Tuning a minibinder against an IS200-like transposase domain

Our target was a transposase IS200-like domain-containing protein from Bacteroidota.

Target sequence: MEGGYRIRDQYKPHFITATVVDWIDVFTRQNHRDCVINSMKYCMQHRGMIVYAYVIMSNHIHMVIQSETGNLSEVLRDFKKFTAKTILDTIQTEPESRRVWMLERFKKATETHSRNKNYQFWKFGNHPKEIYSRKFLWTKINYIHKNPVKAGLVRNIEDYIYSSASNYVLKDGLVDVRLAM

Starting binder: NKEEKIKDLKKAIRLMKEDIKEDLKKLTKALKFAKKHGGDPEETFRNFEKDQKDEIDDYLQDIKLILEEIKE

This is the structural model for those sequences.
């Protein structure tokens, strides 16, 4: 049995982690990070996704998200499906020196149904943690924003372009997140 | 409700243990695949190790917060 994580209250904000299969550092390439950014924007505009905070790390993402329409599981599933499809297509069609072994790992990660055409990009599970208080909300937002500093990528949280830290500190960012109160 | 928060604490600990166990199984498979088909098994292990430390830190932070709420 996997971790038993389920989104019970589809209206509540949740802290989400999505990790690439085998911890592959897909997001060292800007085009793949931009796919995640564009998919967030699309889901915010067309799927009722509210994003309070995010970070795109080399092999995983963290988000604090909510659904306006109470279908958070569906929105998250659609987001992951779309990003997986787009990134896999990009790996197959654009310059990528890691293409062959990455696709072999993604194909091997598919389940036992033996469909050679199918790839799995995201590791199973989202590790959803329901945001049950304002204090917990800010604990997770701060955790998200500190990730790039802890990883040694930047000195200050607002210097990392691929997170919501700049939205909170500088009122500017790649995604128009909803600032938490 | 103190009793409900104790249940939350036990759940958090159990989930952390289950996640670590599952990730170790997946690591073994990923290392074997990297050796056989491509990729660098040492890079795979380093990425796993870094992510595991971050995940454990996140769980411990959650547990600490629940403990504080129990004492309130």
């Amino acid at each position: 049995m996997e971790g038993g994580y389920r989104i019970r209250d589809q209206y509540k904000p949740h802290f989400i982690t999505a990790t690439v299969v085998d911890w592959i550092d897909v997001f060292t390439r800007q085009n793949h990070r931009d796919c995640v950014i564009n998919s967030m924007k699309y889901c915010m505009q067309h799927r009722g996704m509210i994003v309070y905070a995010y970070v795109i790390m080399s092999n995983h993402i963290h988000m604090v998200i909510q659904s306006e329409t109470g279908n958070l599981s569906e929105v998250l599933r659609d987001f992951k499906k779309f990003t997986a499809k787009t990134i896999l297509d990009t790996i197959q069609t654009e310059p990528e020196s890691r293409r062959v072994w990455m696709l072999e790992r993604f194909k091997k990660a598919t389940e036992t149904h033996s469909r050679n055409k199918n790839y799995q990009f995201w590791k199973f599970g989202n590790h959803p943690k329901e945001i049950y208080s304002r204090k917990f909300l800010w604990t997770k937002i701060n955790y998200i924003h500190k990730n790039p500093v802890k990883a040694g990528l930047v000195r200050n949280i607002e210097d990392y372009i691929y997170s919501s830290a700049s939205n909170y500190v500088l009122k500017d960012g790649l995604v128009d997140v909803r600032l938490a109160m | 409700n103190k009793e409900e928060k104790i249940k939350d604490l036990k759940k958090a600990i159990r989930l952390m243990k289950e996640d670590i166990k599952e990730d170790l199984k997946k690591l073994t498979k990923a290392l074997k695949f990297a050796k056989k088909h491509g990729g660098d098994p040492e890079e795979t292990f380093r990425n796993f190790e870094k992510d595991q430390k971050d995940e454990i830190d996140d769980y411990l932070q959650d547990i600490k917060l629940i403990l504080e709420e129990i004492k309130e």

Every structure and every shift in binding here was predicted by computer, and none was measured in the lab.

We began with leucine 27 to methionine, in the binder's first helix, where the leucine rested against the target's Trp23. What happened to predicted binding was that it went down. Methionine still met Trp23, but its flexible chain may have fitted the ring less snugly than branched leucine. The starting design remained the parent, meaning the best design so far, on which each variant was built.

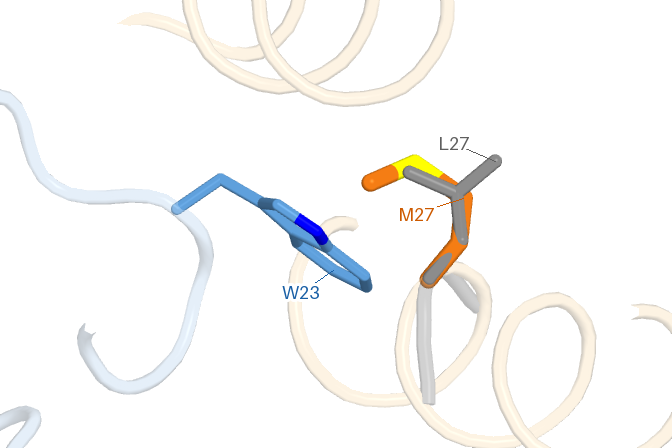
Leucine 27 to methionine beside the target's Trp23, with the old side chain gray, the new one orange and target residues blue. The close-ups each come from a single predicted structure, whose polar contacts are dashed; only those that persist from model to model count as bonds in the text.

A turn along that helix came alanine 30 to arginine. The alanine lay against the target's Asp22. The model expected binding to fall sharply, and it could not place the variant with confidence, so there were no contacts to read. Arginine might seem a natural partner for aspartate, but perhaps there was room only for something small. We kept alanine.

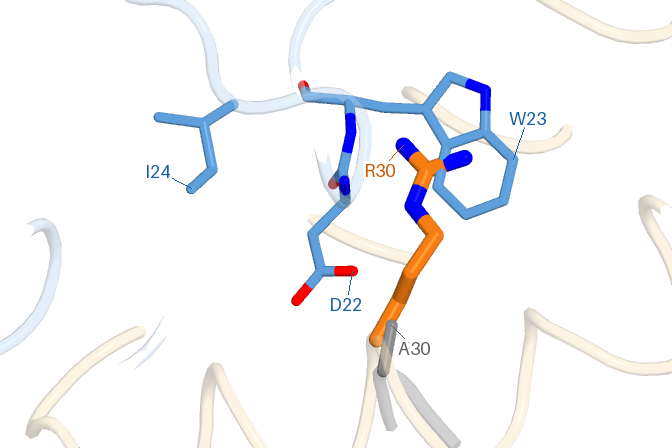
Alanine 30 to arginine, overlaid on the parent's pose, near the target's Asp22, Trp23 and Ile24.

Then came glutamate 22 to tryptophan, at a first-helix position with no lasting target contact. Judged against the parent, this variant's predicted hold was looser. The ring only grazed the target's Phe124, probably burying too little surface to be useful, although the contacts did not really explain the loss. Glutamate stayed.

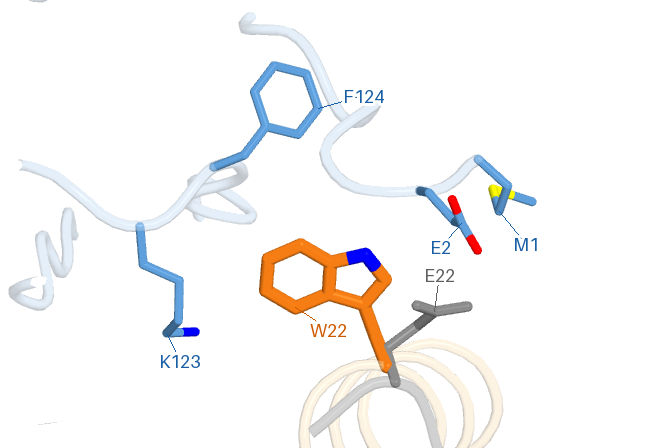
Glutamate 22 to tryptophan near the target's Lys123 and Phe124.

Near the end of the second helix we tried glutamate 69 to lysine. The glutamate leaned on the target's Tyr132 and hydrogen-bonded to it. The lysine variant was predicted to bind far worse, and no reliable pose emerged. Lysine cannot accept a hydrogen bond, and its positive charge may have been unwelcome near the target's Lys135. We set it aside.

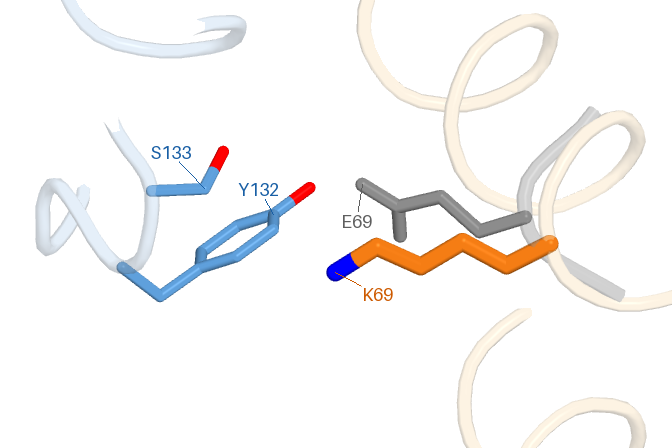
Glutamate 69 to lysine beside the target's Tyr132 and Ser133.

The next change was leucine 15 to glutamate, in the first helix, where leucine touched the target's Tyr5. With this change, predicted affinity rose. The glutamate settled against the target's His127 instead, and an acidic side chain plausibly suited that polar ring better than a greasy one did. This variant became the parent.

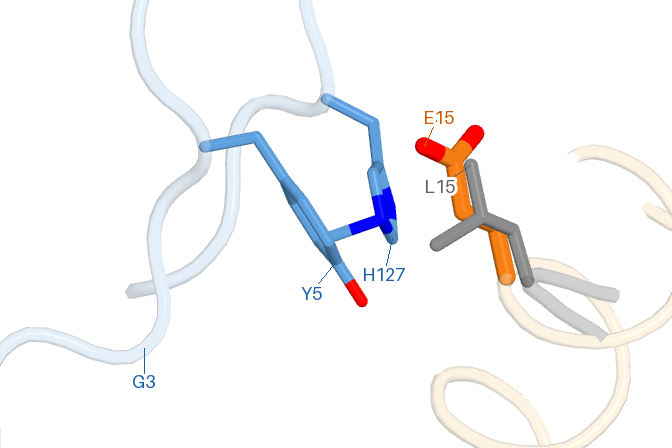
Leucine 15 to glutamate with the target's Tyr5 and His127.

In the second helix we tried aspartate 54 to proline. Here the parent made a backbone hydrogen bond with the target's Tyr143. What predicted binding did was go down. Proline kept that bond and pressed against the ring, and new contacts appeared elsewhere, but the binder's Asp57 lost its salt bridge to the target's Lys150. Proline also lacks the amide hydrogen a helix relies on, so local strain may have outweighed the gains. Aspartate stayed.

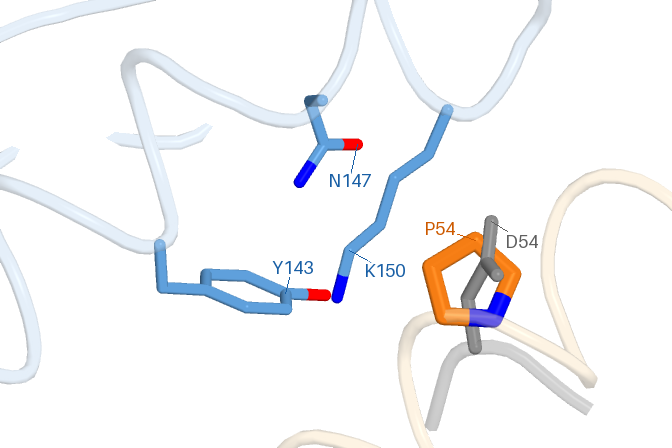
Aspartate 54 to proline near the target's Tyr143, Asn147 and Lys150.

Earlier in that helix came asparagine 47 to histidine. The asparagine sat against the target's Trp23 and hydrogen-bonded to its backbone and to the target's Asp25. The model expected binding to fall steeply and offered no trustworthy arrangement of the complex. A bulkier ring probably could not reproduce the bonding geometry of the small amide. We kept asparagine.

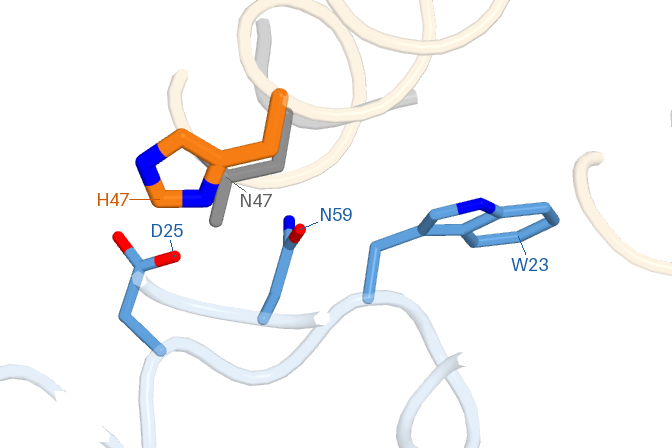
Asparagine 47 to histidine among the target's Trp23, Asp25 and Asn59.

Back in the first helix we tried aspartate 23 to histidine. The aspartate touched the target's Trp23 and formed a salt bridge with its Lys123. Compared with the parent, the predicted hold was far looser, and the pose was again uncertain. The ring may have been the wrong size and shape to sit by the tryptophan while engaging the lysine. The parent stood.

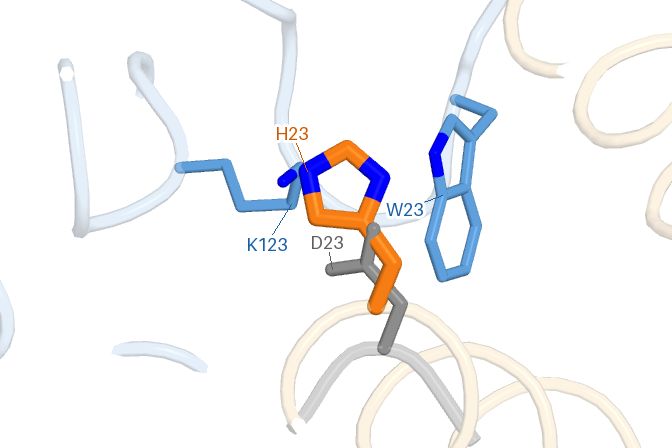
Aspartate 23 to histidine, superimposed on the parent's pose, beside the target's Trp23 and Lys123.

At the end of the first helix came histidine 37 to lysine. The histidine had no consistent partner on the target. This variant was predicted to bind better. Lysine just brushed the target's Trp101 and Glu104, and the backbone of the binder's Gly38 gained a hydrogen bond to the target's Arg105, while the binder's Asp19 stopped resting on the target's His127. Attraction to Glu104 and the new backbone bond may each have helped. We carried Lys37 forward.

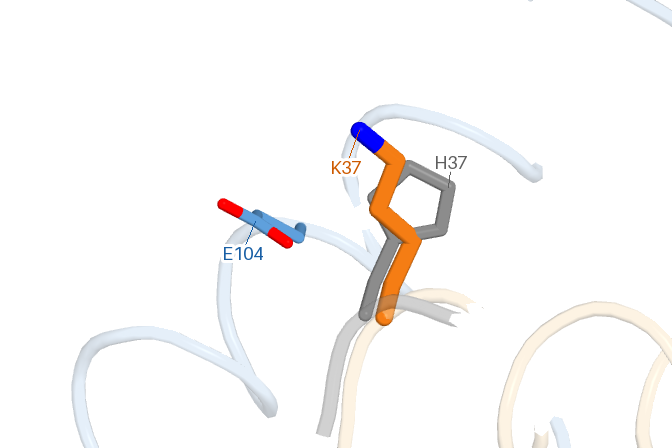
Histidine 37 to lysine near the target's Glu104.

We then tried lysine 50 to tyrosine, at a second-helix position that made no regular target contact. With this change, predicted affinity held about steady. Tyrosine nestled against the target's Asn59, His60 and Ala151. Elsewhere some contacts formed, but the binder's hydrogen bonds from Glu18, Gly38 and Asn47 to the target's His127, Arg105 and Asp25, respectively, were lost. Gains and losses seemed to cancel, and lysine stayed.

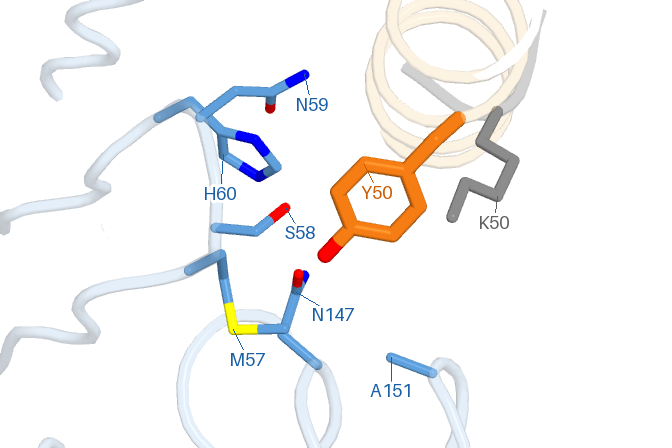
Lysine 50 to tyrosine near the target's Asn59, His60 and Ala151.

Early in the first helix came aspartate 8 to leucine. The aspartate had no stable contact with the target. What happened to computed binding was that it went up. Leucine lay against the target's Tyr132, presumably giving that aromatic ring a nonpolar partner the short, charged aspartate could not provide. Leu8 joined Glu15 and Lys37 in the new parent.

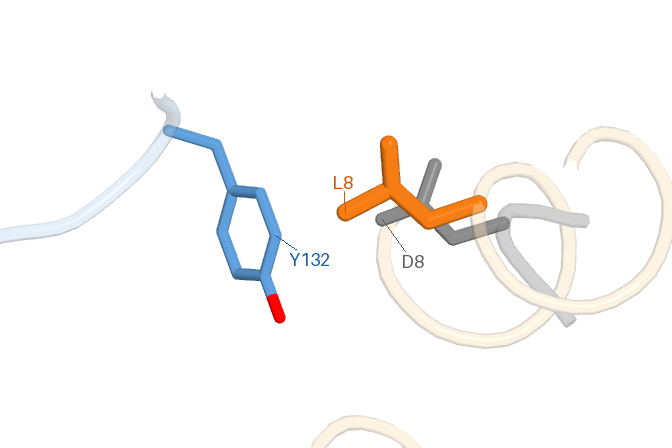
Aspartate 8 to leucine beside the target's Tyr132.

We returned to an earlier position with glutamate 15 to lysine. The glutamate had been resting on the target's His127. The model expected binding to fall a long way. Lysine turned to the target's Tyr5, as leucine had, and among other shifts the binder's Glu18 lost its hydrogen bond to the target's His127. Together, the residues tried here suggested that this spot preferred a negative charge, so we kept glutamate.

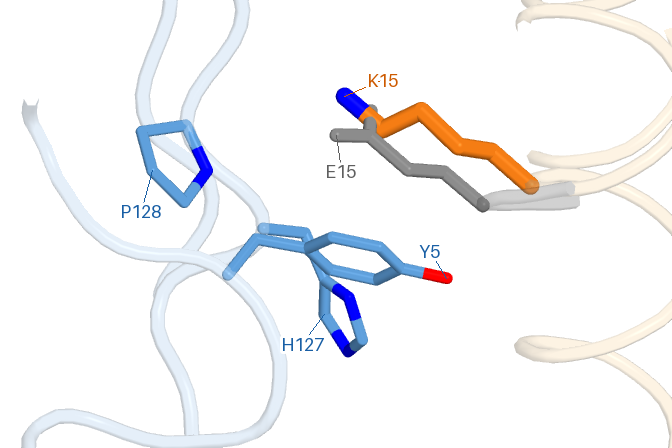
Glutamate 15 to lysine with the target's Tyr5, His127 and Pro128.

Midway along the second helix came aspartate 58 to serine. The aspartate formed salt bridges with the target's Lys129 and Lys140 and touched its Tyr143. Judged against the parent, the predicted hold was neither firmer nor looser. Serine still touched the tyrosine and hydrogen-bonded to the same lysines, which apparently sufficed, even though the binder's Asp54 lost a salt bridge to the target's Lys150. The parent was unchanged.

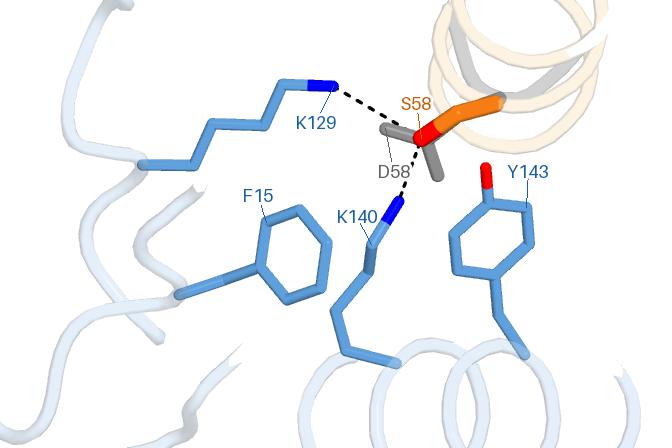
Aspartate 58 to serine among the target's Lys129, Lys140 and Tyr143.

Next was aspartate 23 to asparagine, again at the binder residue that touched the target's Trp23 and paired with its Lys123. This variant was predicted to bind about as well. Asparagine stayed against the tryptophan and replaced the salt bridge with a hydrogen bond. Set beside histidine, this suggested that compact shape and hydrogen bonding mattered more here than charge. With nothing gained, aspartate stayed.

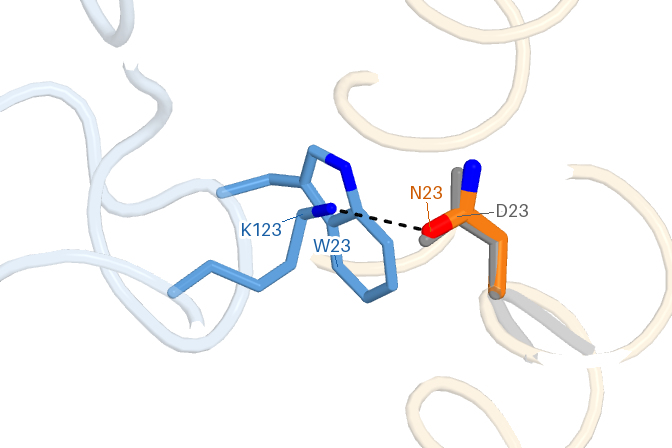
Aspartate 23 to asparagine beside the target's Trp23 and Lys123.

We also tried glutamate 69 to tyrosine, replacing the side chain that touched and hydrogen-bonded to the target's Tyr132. With this change, predicted affinity fell. The new ring met Tyr132 but made no hydrogen bond, and added contacts from the binder's Leu65 and Glu68 did not compensate. As with lysine, losing the carboxylate was a likely cause. Glutamate remained.

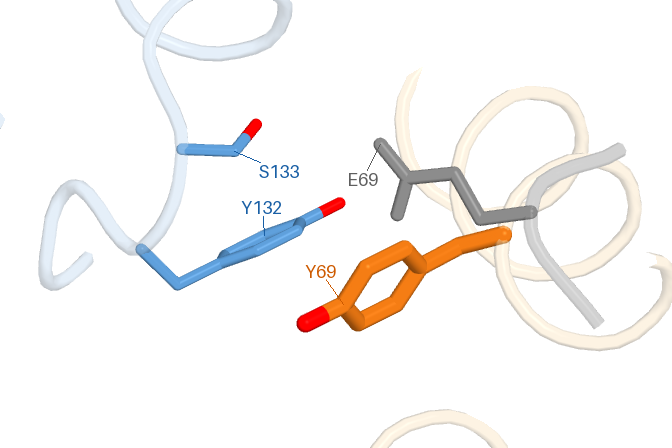
Glutamate 69 to tyrosine beside the target's Tyr132 and Ser133.

Then came aspartate 62 to serine, in the second helix. This aspartate made salt bridges with the target's Lys129 and Lys140 and lay against its Phe136. What predicted binding did was drop sharply. Serine kept the Phe136 contact and hydrogen-bonded to Lys140 but no longer reached Lys129, and the binder's Glu18 and Gly38 lost their hydrogen bonds to the target. Unlike position 58, this one seemed to need its charge, and we kept aspartate.

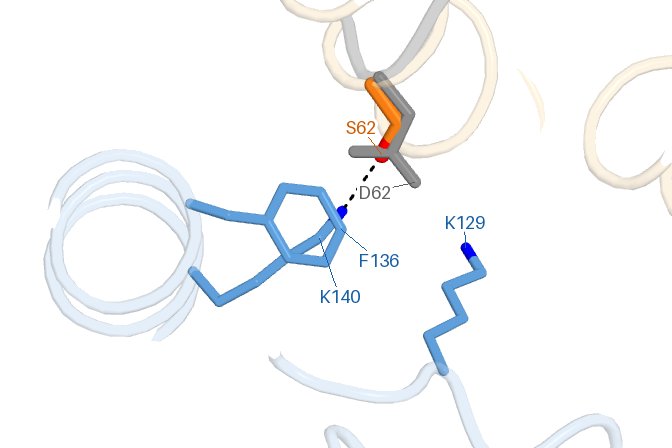
Aspartate 62 to serine among the target's Lys129, Phe136 and Lys140.

The best design overall carried leucine 15 to glutamate, histidine 37 to lysine and aspartate 8 to leucine. It was predicted to bind far better than the starting design, with a confidently modelled interface.

Final binder: NKEEKIKLLKKAIREMKEDIKEDLKKLTKALKFAKKKGGDPEETFRNFEKDQKDEIDDYLQDIKLILEEIKE

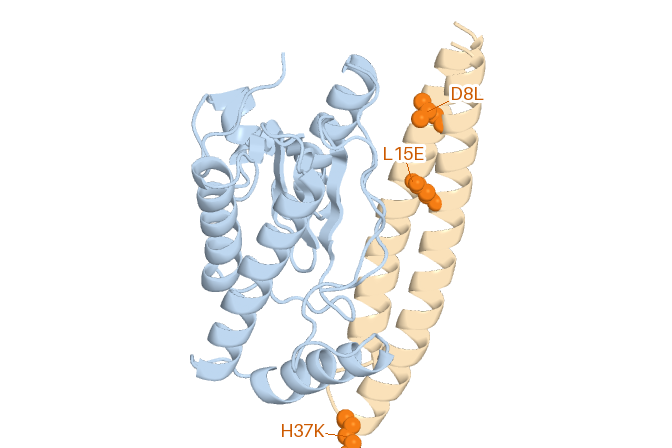
The whole final complex, with the target pale blue, the binder pale orange and side chains that differ from the start as orange spheres.

So what did this target want? Around its Trp23, the predictions favored a close fit from the binder: leucine at 27, a small residue at 30, aspartate or asparagine at 23, and asparagine at 47. The binder's Phe48 and Asp51 also met that ring, and its Phe33 lay against the target's Glu104, Arg105 and Lys108, though none of these was varied.

Facing the target's Lys129 and Lys140, the predictions favored aspartate at binder position 62, while 58 tolerated serine. The target's Tyr132 was best served by nonpolar leucine at 8 and hydrogen-bonding glutamate at 69, its His127 by glutamate at 15, and its Glu104 by lysine at 37.

They argued against bulky residues at binder positions 23, 30 and 47, positive charge at 15 or 69, and proline at 54. Added aromatic rings at 22, 50 and 69 brought no predicted gain, so touching more of the target was not enough by itself.